# Nanobody edits against a Sulfolobaceae TFIIIC B-block binding domain protein

The target is a Sulfolobaceae protein containing a domain of the B-block binding subunit of TFIIIC. Its site combines helical surfaces with neighbouring loops and the C-terminal tail. All structures and binding outcomes here are computed predictions, not experimental measurements.

Target sequence: MDETIEEFLSTPLKLLLIIAKYGDNGIAQYDLIYNTRMSSGTVLKHTKLLADKGLIQIIETKTEVGSKKKIFKITEKGKRVVEEINKLLNDINVVEVT

Starting nanobody: QVQLVESGGGLVQAGDSLRLACAASGITFSVYNMGWFRQAPGKEREYIARISPKGRNTYYADSVKGRYTISRDNAKNTAYLQMNSLKPEDTANYYCAARYSFVDSSEPASYVYWGQGTQVTVSS

Folding the sequences together gives this model.
């Protein structure tokens, strides 16, 4: 994520944008923590907040060895919020990149 | 409901031109990067062209550079791909796709909305 974008967005909104780029496929919790370089506590706190607001869906599955695995997927409400953020970032000329 | 609908495909002869269109609905089109991809049977999907939301920046794969031109008309919510000097190896199903402007990757997985495709067949 562009450093300028980070200056304009709070942590939960940055996480929302990252989850959104995976569309309907979603992203596993481990990959989200790894890709953001945030603490697991920060990721869990903000993904819970995003889910409580209906912006993402938390899907629990199991691995082949029986461990729990969480996947975060953007909701339709979340897509509408990301649409508005995308418009905002364009309006302030932070993004018009590849 | 987001829809991207490609049109303009067909059967043409080598050396001919075609113009593909991608009509978008259900998004604020003017704030998305638009891309064109193609896929021939049995081959991986090929990323061939991209245009930034305001149209200032474009990209072309080497395989099509100089022959294809991507453009957009934000008032009509439509992206275009002008394909000139077509070759039999350009035969493929052509897809348009949309990606958020804040995403900096060109991988197919970074595109969140996809059209169903339009077939282009170039005979010798």
């Amino acid at each position: 994520m562009d450093e300028t974008i980070e200056e304009f967005l709070s942590t939960p909104l940055k996480l929302l944008l990252i989850i959104a780029k995976y569309g309907d496929n979603g992203i596993a919790q481990y990959d989200l923590i790894y890709n953001t370089r945030m603490s697991s506590g920060t990721v869990l706190k903000h993904t819970k907040l995003l889910a409580d607001k209906g912006l993402i869906q938390i899907i629990e599955t199991k691995t082949e060895v029986g461990s729990k695995k969480k996947i975060f997927k953007i909701t339709e409400k979340g897509k509408r919020v990301v649409e508005e953020i995308n418009k905002l970032l364009n309006d302030i000329n932070v993004v018009e990149v590849t | 409901q987001v829809q991207l609908v490609e049109s303009g495909g067909g059967l043409v002869q080598a050396g001919d031109s075609l113009r593909l269109a991608c009509a978008a609905s259900g998004i604020t089109f003017s704030v998305y990067n638009m891309g064109w991809f193609r896929q021939a049977p049995g081959k991986e999907r090929e990323y061939i062209a991209r245009i930034s939301p305001k149209g200032r920046n474009t990209y072309y794969a080497d395989s099509v550079k100089g022959r294809y031109t991507i453009s957009r008309d934000n008032a009509k919510n439509t992206a275009y791909l002008q394909m000139n000097s077509l070759k039999p190896e350009d035969t493929a199903n052509y897809y348009c796709a949309a990606r958020y402007s804040f995403v900096d990757s060109s991988e197919p997985a970074s595109y969140v909305y996809w059209g169903q495709g339009t077939q282009v067949t170039v005979s010798s």

Numbering is sequential along each chain, not by an antibody scheme. Initially, the binder's CDR1 hydrogen-bonds to target Glu83 through Thr28 and Tyr32, while CDR2 reaches target Asn93 and Glu96. In CDR3, Tyr100 and Phe102 cover a largely nonpolar target patch around Leu17, Ala20 and Val82.

## F102M and S110T

With F102M and S110T in CDR3, computed binding drops sharply. Binder Phe102 rests against target Leu17, Val82, Asn86 and Leu89, whereas binder Ser110 only grazes target Lys21. The variant cannot be placed reliably, but trading a rigid ring for flexible methionine is the likelier cause.

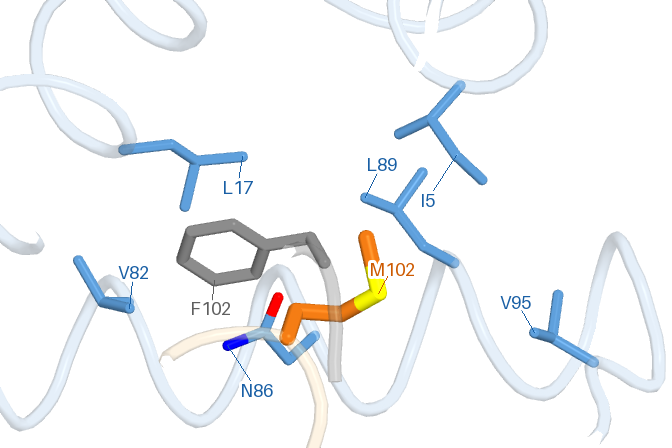
F102M near target Leu17, Val82 and Leu89, with the old side chain gray, the new one orange and target residues blue. Dashes in these pictures mark polar contacts in a single prediction; the text goes by what most predictions agree on, which may be fewer bonds.

## R99S and Y100G

The calculation strongly disfavors R99S with Y100G. Binder Arg99 hardly reaches the target, but Tyr100 lies against target Ala20, Val82 and Asn86. No dependable pose emerges; glycine may both empty that space and loosen CDR3.

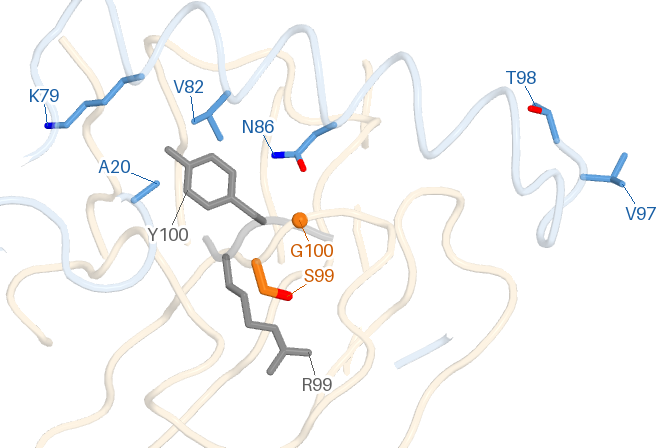
Y100G and R99S with target Ala20, Val82, Asn86 and Thr98.

## N33Q, N57S and Y100D

The variant carrying N33Q, N57S and Y100D is predicted to bind far more weakly. Both binder asparagines are peripheral in the baseline. The new arrangement is uncertain, but a charged aspartate plausibly suits target Ala20 and Val82 much less than a ring does.

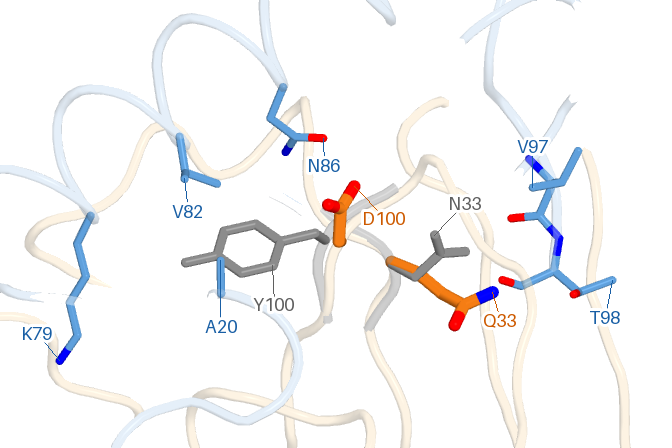
Y100D and N33Q, overlaid on the baseline pose, with target Ala20, Val82 and Thr98.

## S101L and F102L

Computed binding goes down with S101L and F102L. Binder Ser101 hydrogen-bonds to target Asn86 and Asn90, which a leucine side chain cannot do, and position 102 gives up its ring. Either could matter, and the new contacts are unresolved.

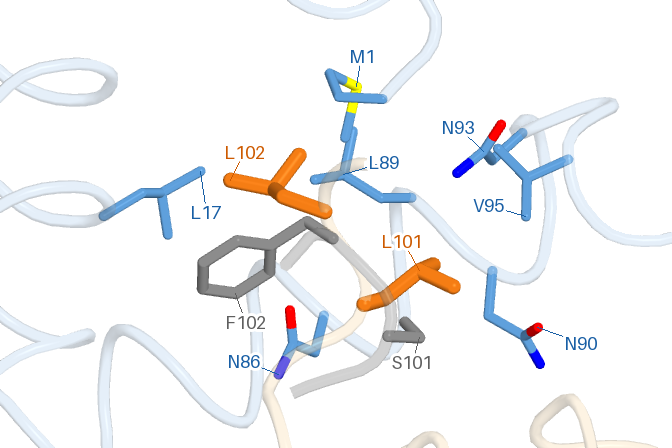
F102L and S101L beside target Leu17, Asn86, Leu89 and Asn90.

## P53A and F102Y

P53A with F102Y is predicted to bind more tightly and becomes the baseline. Binder Tyr102 keeps the ring's contacts with target Leu17, Val82 and Asn86, exchanges Leu89 for Lys21, and hydrogen-bonds to the Leu17 backbone. The added hydroxyl plausibly anchors the ring. Binder Ala53 remains marginal in CDR2, though its share is not isolated.

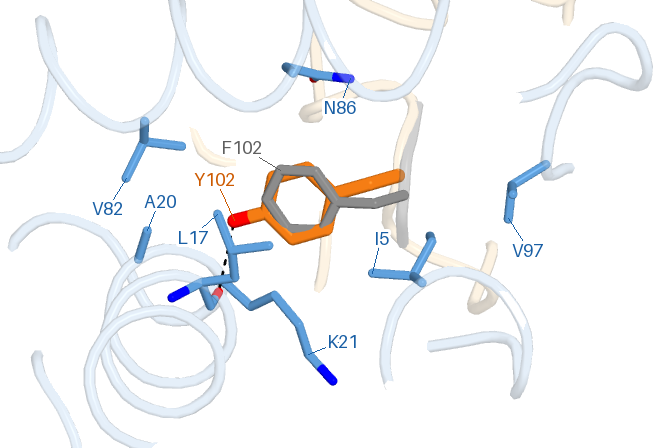
F102Y among target Leu17, Lys21, Val82 and Asn86.

## Y32G, S101H and D104I

Together, Y32G, S101H and D104I lower computed binding greatly. They remove the binder's Tyr32 side chain, which bonds to target Glu83, and put a bulky ring where serine bonds to target Asn86 and Asn90. Binder Asp104 has little contact to lose. Without a trustworthy pose, the cause stays open.

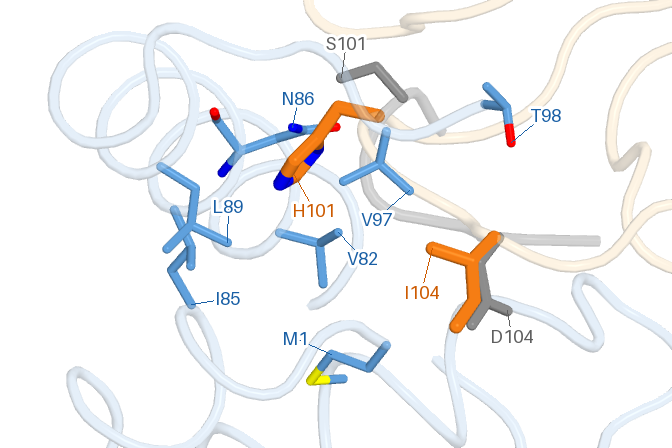
S101H and D104I, overlaid on the baseline pose, with target Met1, Asn86 and Val97.

## K54Y and S101I

K54Y with S101I is heavily disfavored by the calculation. In the baseline, binder Lys54 engages target Glu96, and binder Ser101 bonds to target Asn86 and Asn90. The variant's placement is unclear, but branched isoleucine may crowd that helix, consistent with the leucine and histidine variants.

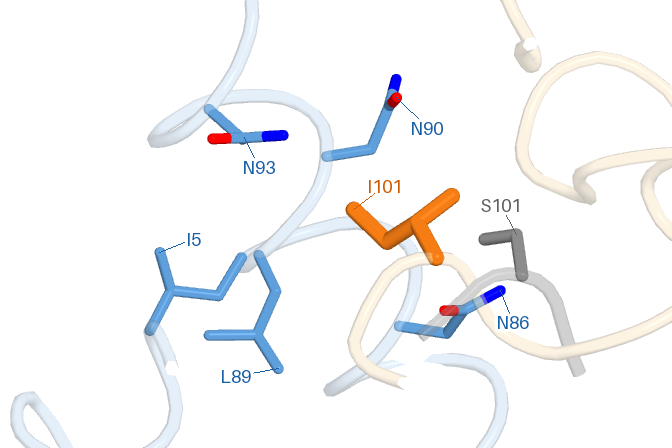
S101I facing target Asn86, Leu89 and Asn90.

## S52Y and D104Y

Predicted binding is much weaker after S52Y and D104Y. Binder Ser52 hydrogen-bonds to target Glu96, while binder Asp104 only brushes the target's termini. No reliable complex is obtained; tyrosine may be too large to replace serine beside the tail.

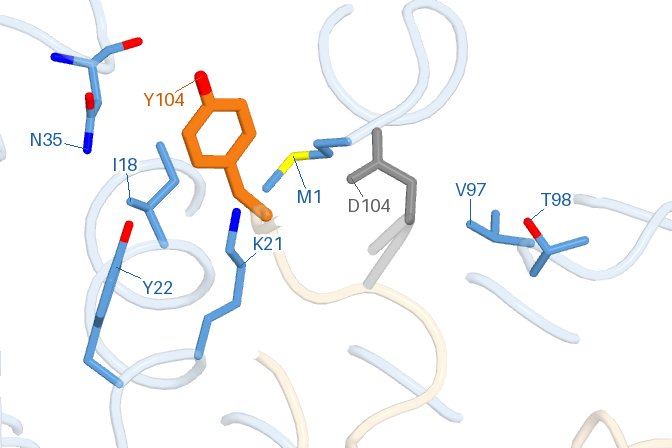
D104Y, overlaid on the baseline pose, with target Met1, Lys21, Tyr22 and Val97.

## Y100F, S101G and A109G

The calculation favors Y100F, S101G and A109G, and all three CDR3 edits carry forward. Binder Phe100 retains target Ala20 and Val82 and adds Lys79, which binder Val112 and Tyr113 now also contact. Binder Gly101 loses the serine's hydrogen bonds, and Gly109 stays peripheral. The hydroxyls at 100 and 101 thus appear dispensable, and the glycines may let the loop settle differently.

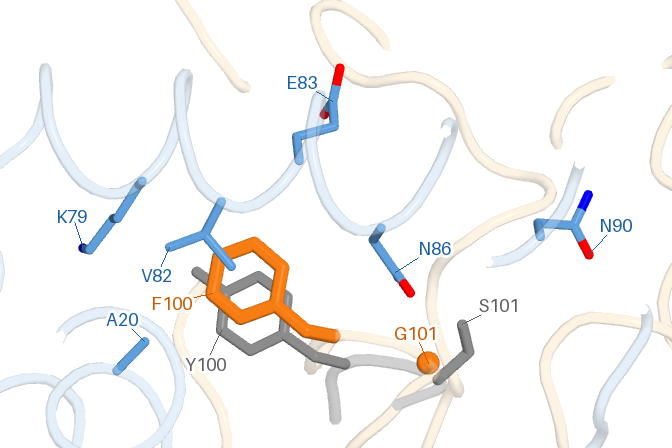
Y100F and S101G with target Ala20, Lys79, Val82 and Asn86.

## R99Q and V103I

Computed binding goes up with R99Q and V103I, giving a new baseline. Binder Ile103 reaches target Lys21, where the shorter valine had lost contact, presumably using the lysine's nonpolar stem. Neither residue at binder position 99 makes a lasting contact. The pose also shifts: binder Thr28 bonds to target Lys87, binder Ser52 bonds to the target Thr98 backbone, and binder Lys54 moves from target Glu96 to Val97. The gain may therefore be spread across the interface.

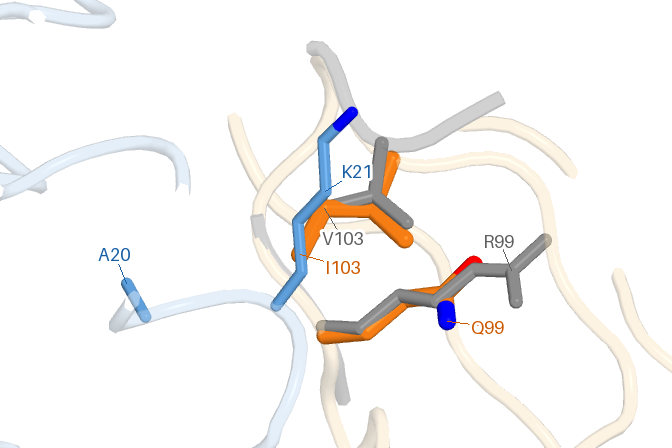
V103I and R99Q with target Ala20 and Lys21.

## V31L and Y102L

V31L with Y102L is predicted to bind much more weakly. Binder Leu102 still touches target Leu17 but loses the bond to its backbone and the contacts with target Lys21 and Val82. In CDR1, Leu31 fits more closely against target Lys87 and Asn90, while binder Thr28 lets go of Lys87. The added packing apparently cannot offset these losses.

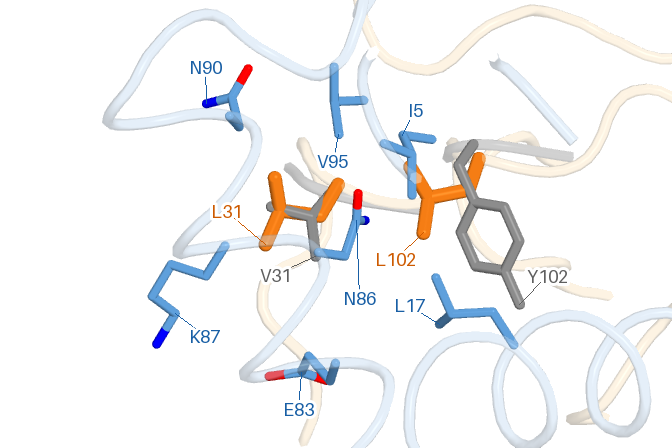
Y102L and V31L with target Leu17, Asn86, Lys87 and Asn90.

## T28W and V31Q

The CDR1 edits T28W and V31Q reduce computed binding. Tryptophan lies across target Glu83, Glu84 and Lys87 but lacks threonine's hydrogen bonds. Binder Gln31 adds bonds to target Asn86 and Lys87, yet binder Gly55 and Arg56 lose their backbone pairing with target Thr98. A small hydroxyl may suit this charged helix face better than a large ring.

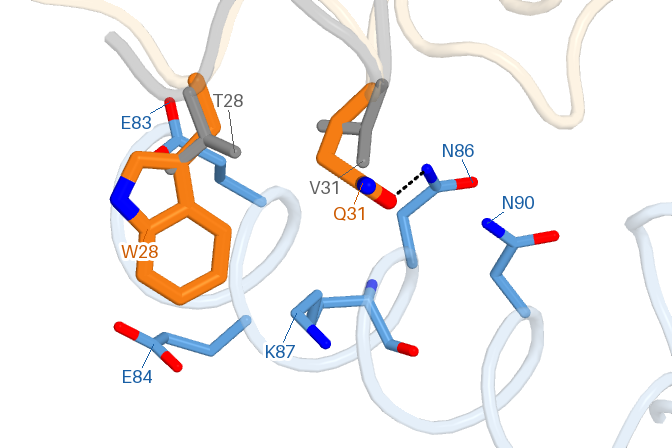
V31Q and T28W along target Glu83, Glu84, Asn86 and Lys87.

## V31K and Y102F

The calculation strongly disfavors V31K with Y102F. Phenylalanine lacks the hydroxyl that likely bonds to target Leu17, and lysine brings positive charge near target Lys87, which valine only skims. The pose is indeterminate, and the two effects cannot be separated.

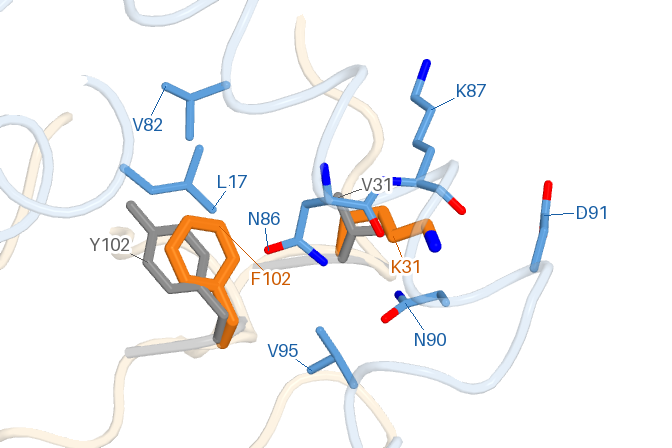
Y102F and V31K, overlaid on the baseline pose, with target Leu17, Val82 and Lys87.

## K54R, N57D and V112F

Computed binding falls steeply with K54R, N57D and V112F. Binder Phe112 spreads onto target Ala20, Gly23 and Ile74 but loses the backbone bond to Lys79. Binder Arg54 gives up lysine's packing against target Val97 and Thr98, and binder Asp57 makes no stable contact. Binder Ser52 and Gly55 also lose their bonds to target Thr98, suggesting that releasing the tail is costly.

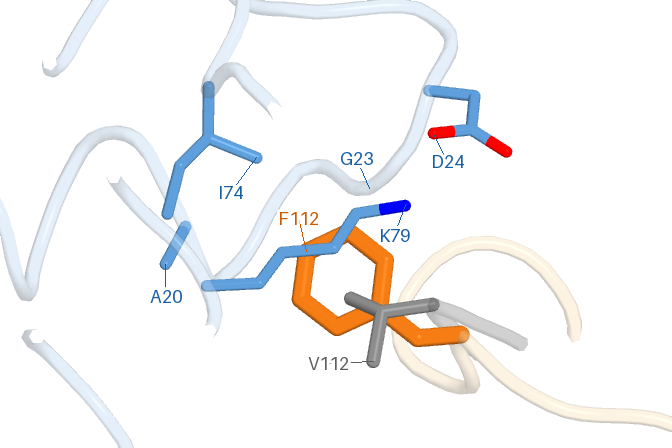
V112F among target Ala20, Gly23, Ile74 and Lys79.

## S52Y and Y102W

Far weaker binding is predicted for S52Y with Y102W. Binder Trp102 contacts only target Met1 and Leu17, without tyrosine's hydrogen bonds. Binder Tyr52 loses serine's hold on target Thr98, and binder Lys54 and Gly55 disengage too. Both replacements may be too bulky for their sites.

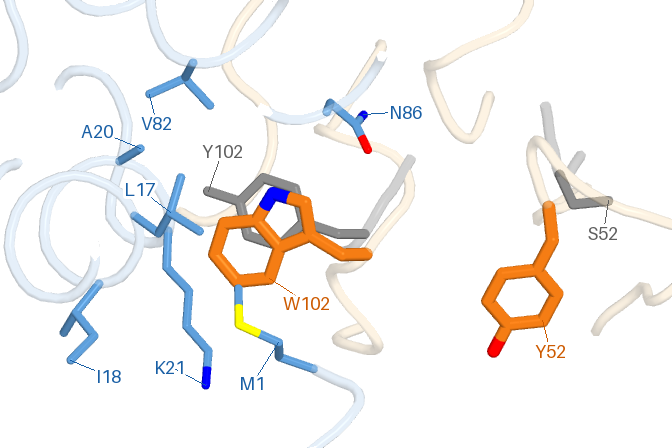
Y102W and S52Y with target Met1, Leu17, Lys21 and Val82.

## A53P, K54R and S110G

The combination of A53P, K54R and S110G is strongly disfavored by the calculation. In a shifted pose, binder Arg54 hydrogen-bonds to target Asn90, Asn93, Val94 and Glu96, and binder Gly110 pairs with the target Lys21 backbone. These gains do not explain the result. The loss of binder Ser52 and Gly55 bonds to target Thr98 may outweigh them.

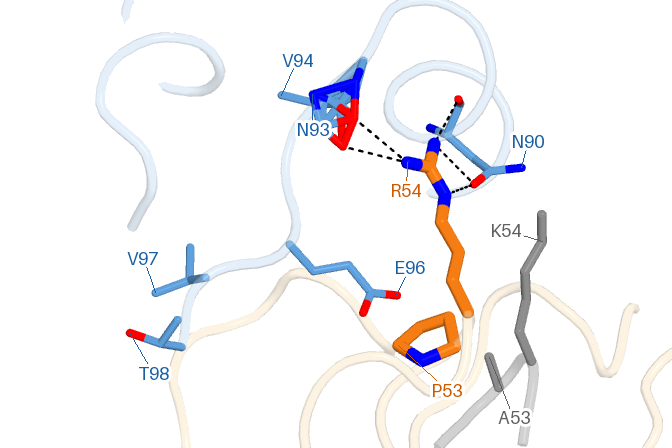
K54R and A53P with target Asn90, Asn93, Glu96 and Thr98.

## F100V and Y102D

F100V and Y102D bring a large drop in computed binding. Binder Val100 keeps target Val82 but loses Ala20, Lys79 and Glu83. Binder Asp102 leaves the nonpolar patch and bonds to the target Met1 backbone, probably because burying a carboxylate is costly. The pose shifts, and binder Ser52 releases target Thr98.

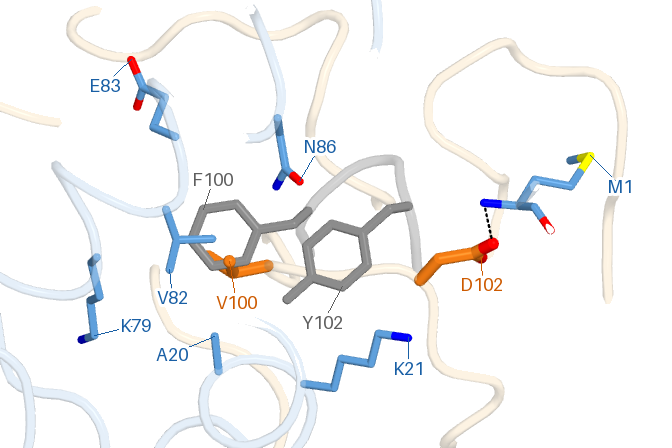
F100V and Y102D with target Met1, Ala20, Lys79 and Val82.

## The resulting design and the target's preferences

The best design carries P53A, R99Q, Y100F, S101G, F102Y, V103I and A109G. It is predicted to bind far more tightly than the start, with a confidently modelled interface.

Final sequence: QVQLVESGGGLVQAGDSLRLACAASGITFSVYNMGWFRQAPGKEREYIARISAKGRNTYYADSVKGRYTISRDNAKNTAYLQMNSLKPEDTANYYCAAQFGYIDSSEPGSYVYWGQGTQVTVSS

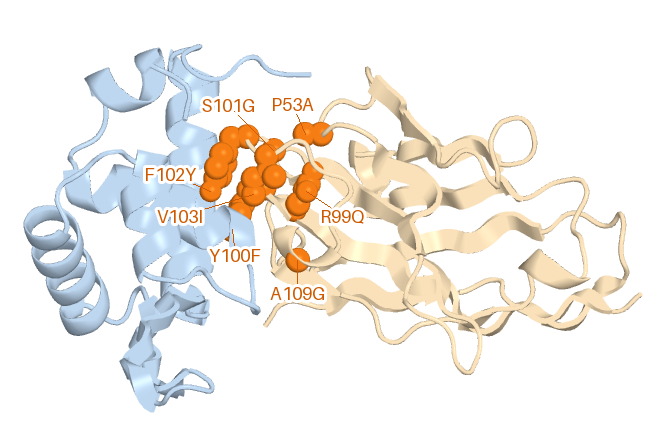
The whole final complex, with the target pale blue, the binder pale orange and side chains that differ from the start as orange spheres.

Because edits always come in groups, single-position preferences are inferences. The predictions favor an aromatic CDR3 core: Phe100 over target Ala20, Lys79 and Val82, and binder Tyr102 with its ring against target Leu17, Lys21 and Val82 and a hydrogen bond to the Leu17 backbone. They also favor a very small binder residue at 101 beside target Asn86, and isoleucine at binder position 103 against target Lys21.

Around this core, they favor small hydroxyl groups and backbone pairing. Binder Thr28, supported by Tyr32, holds target Glu83, while binder Ser52, Lys54, Gly55 and Arg56 hold the tail at target Thr98. They disfavor variants with nonaromatic residues at binder positions 100 or 102, tryptophan at 102, or added bulk at 28, 52 or 101, as well as those that gain contacts elsewhere while losing hold of the tail's end.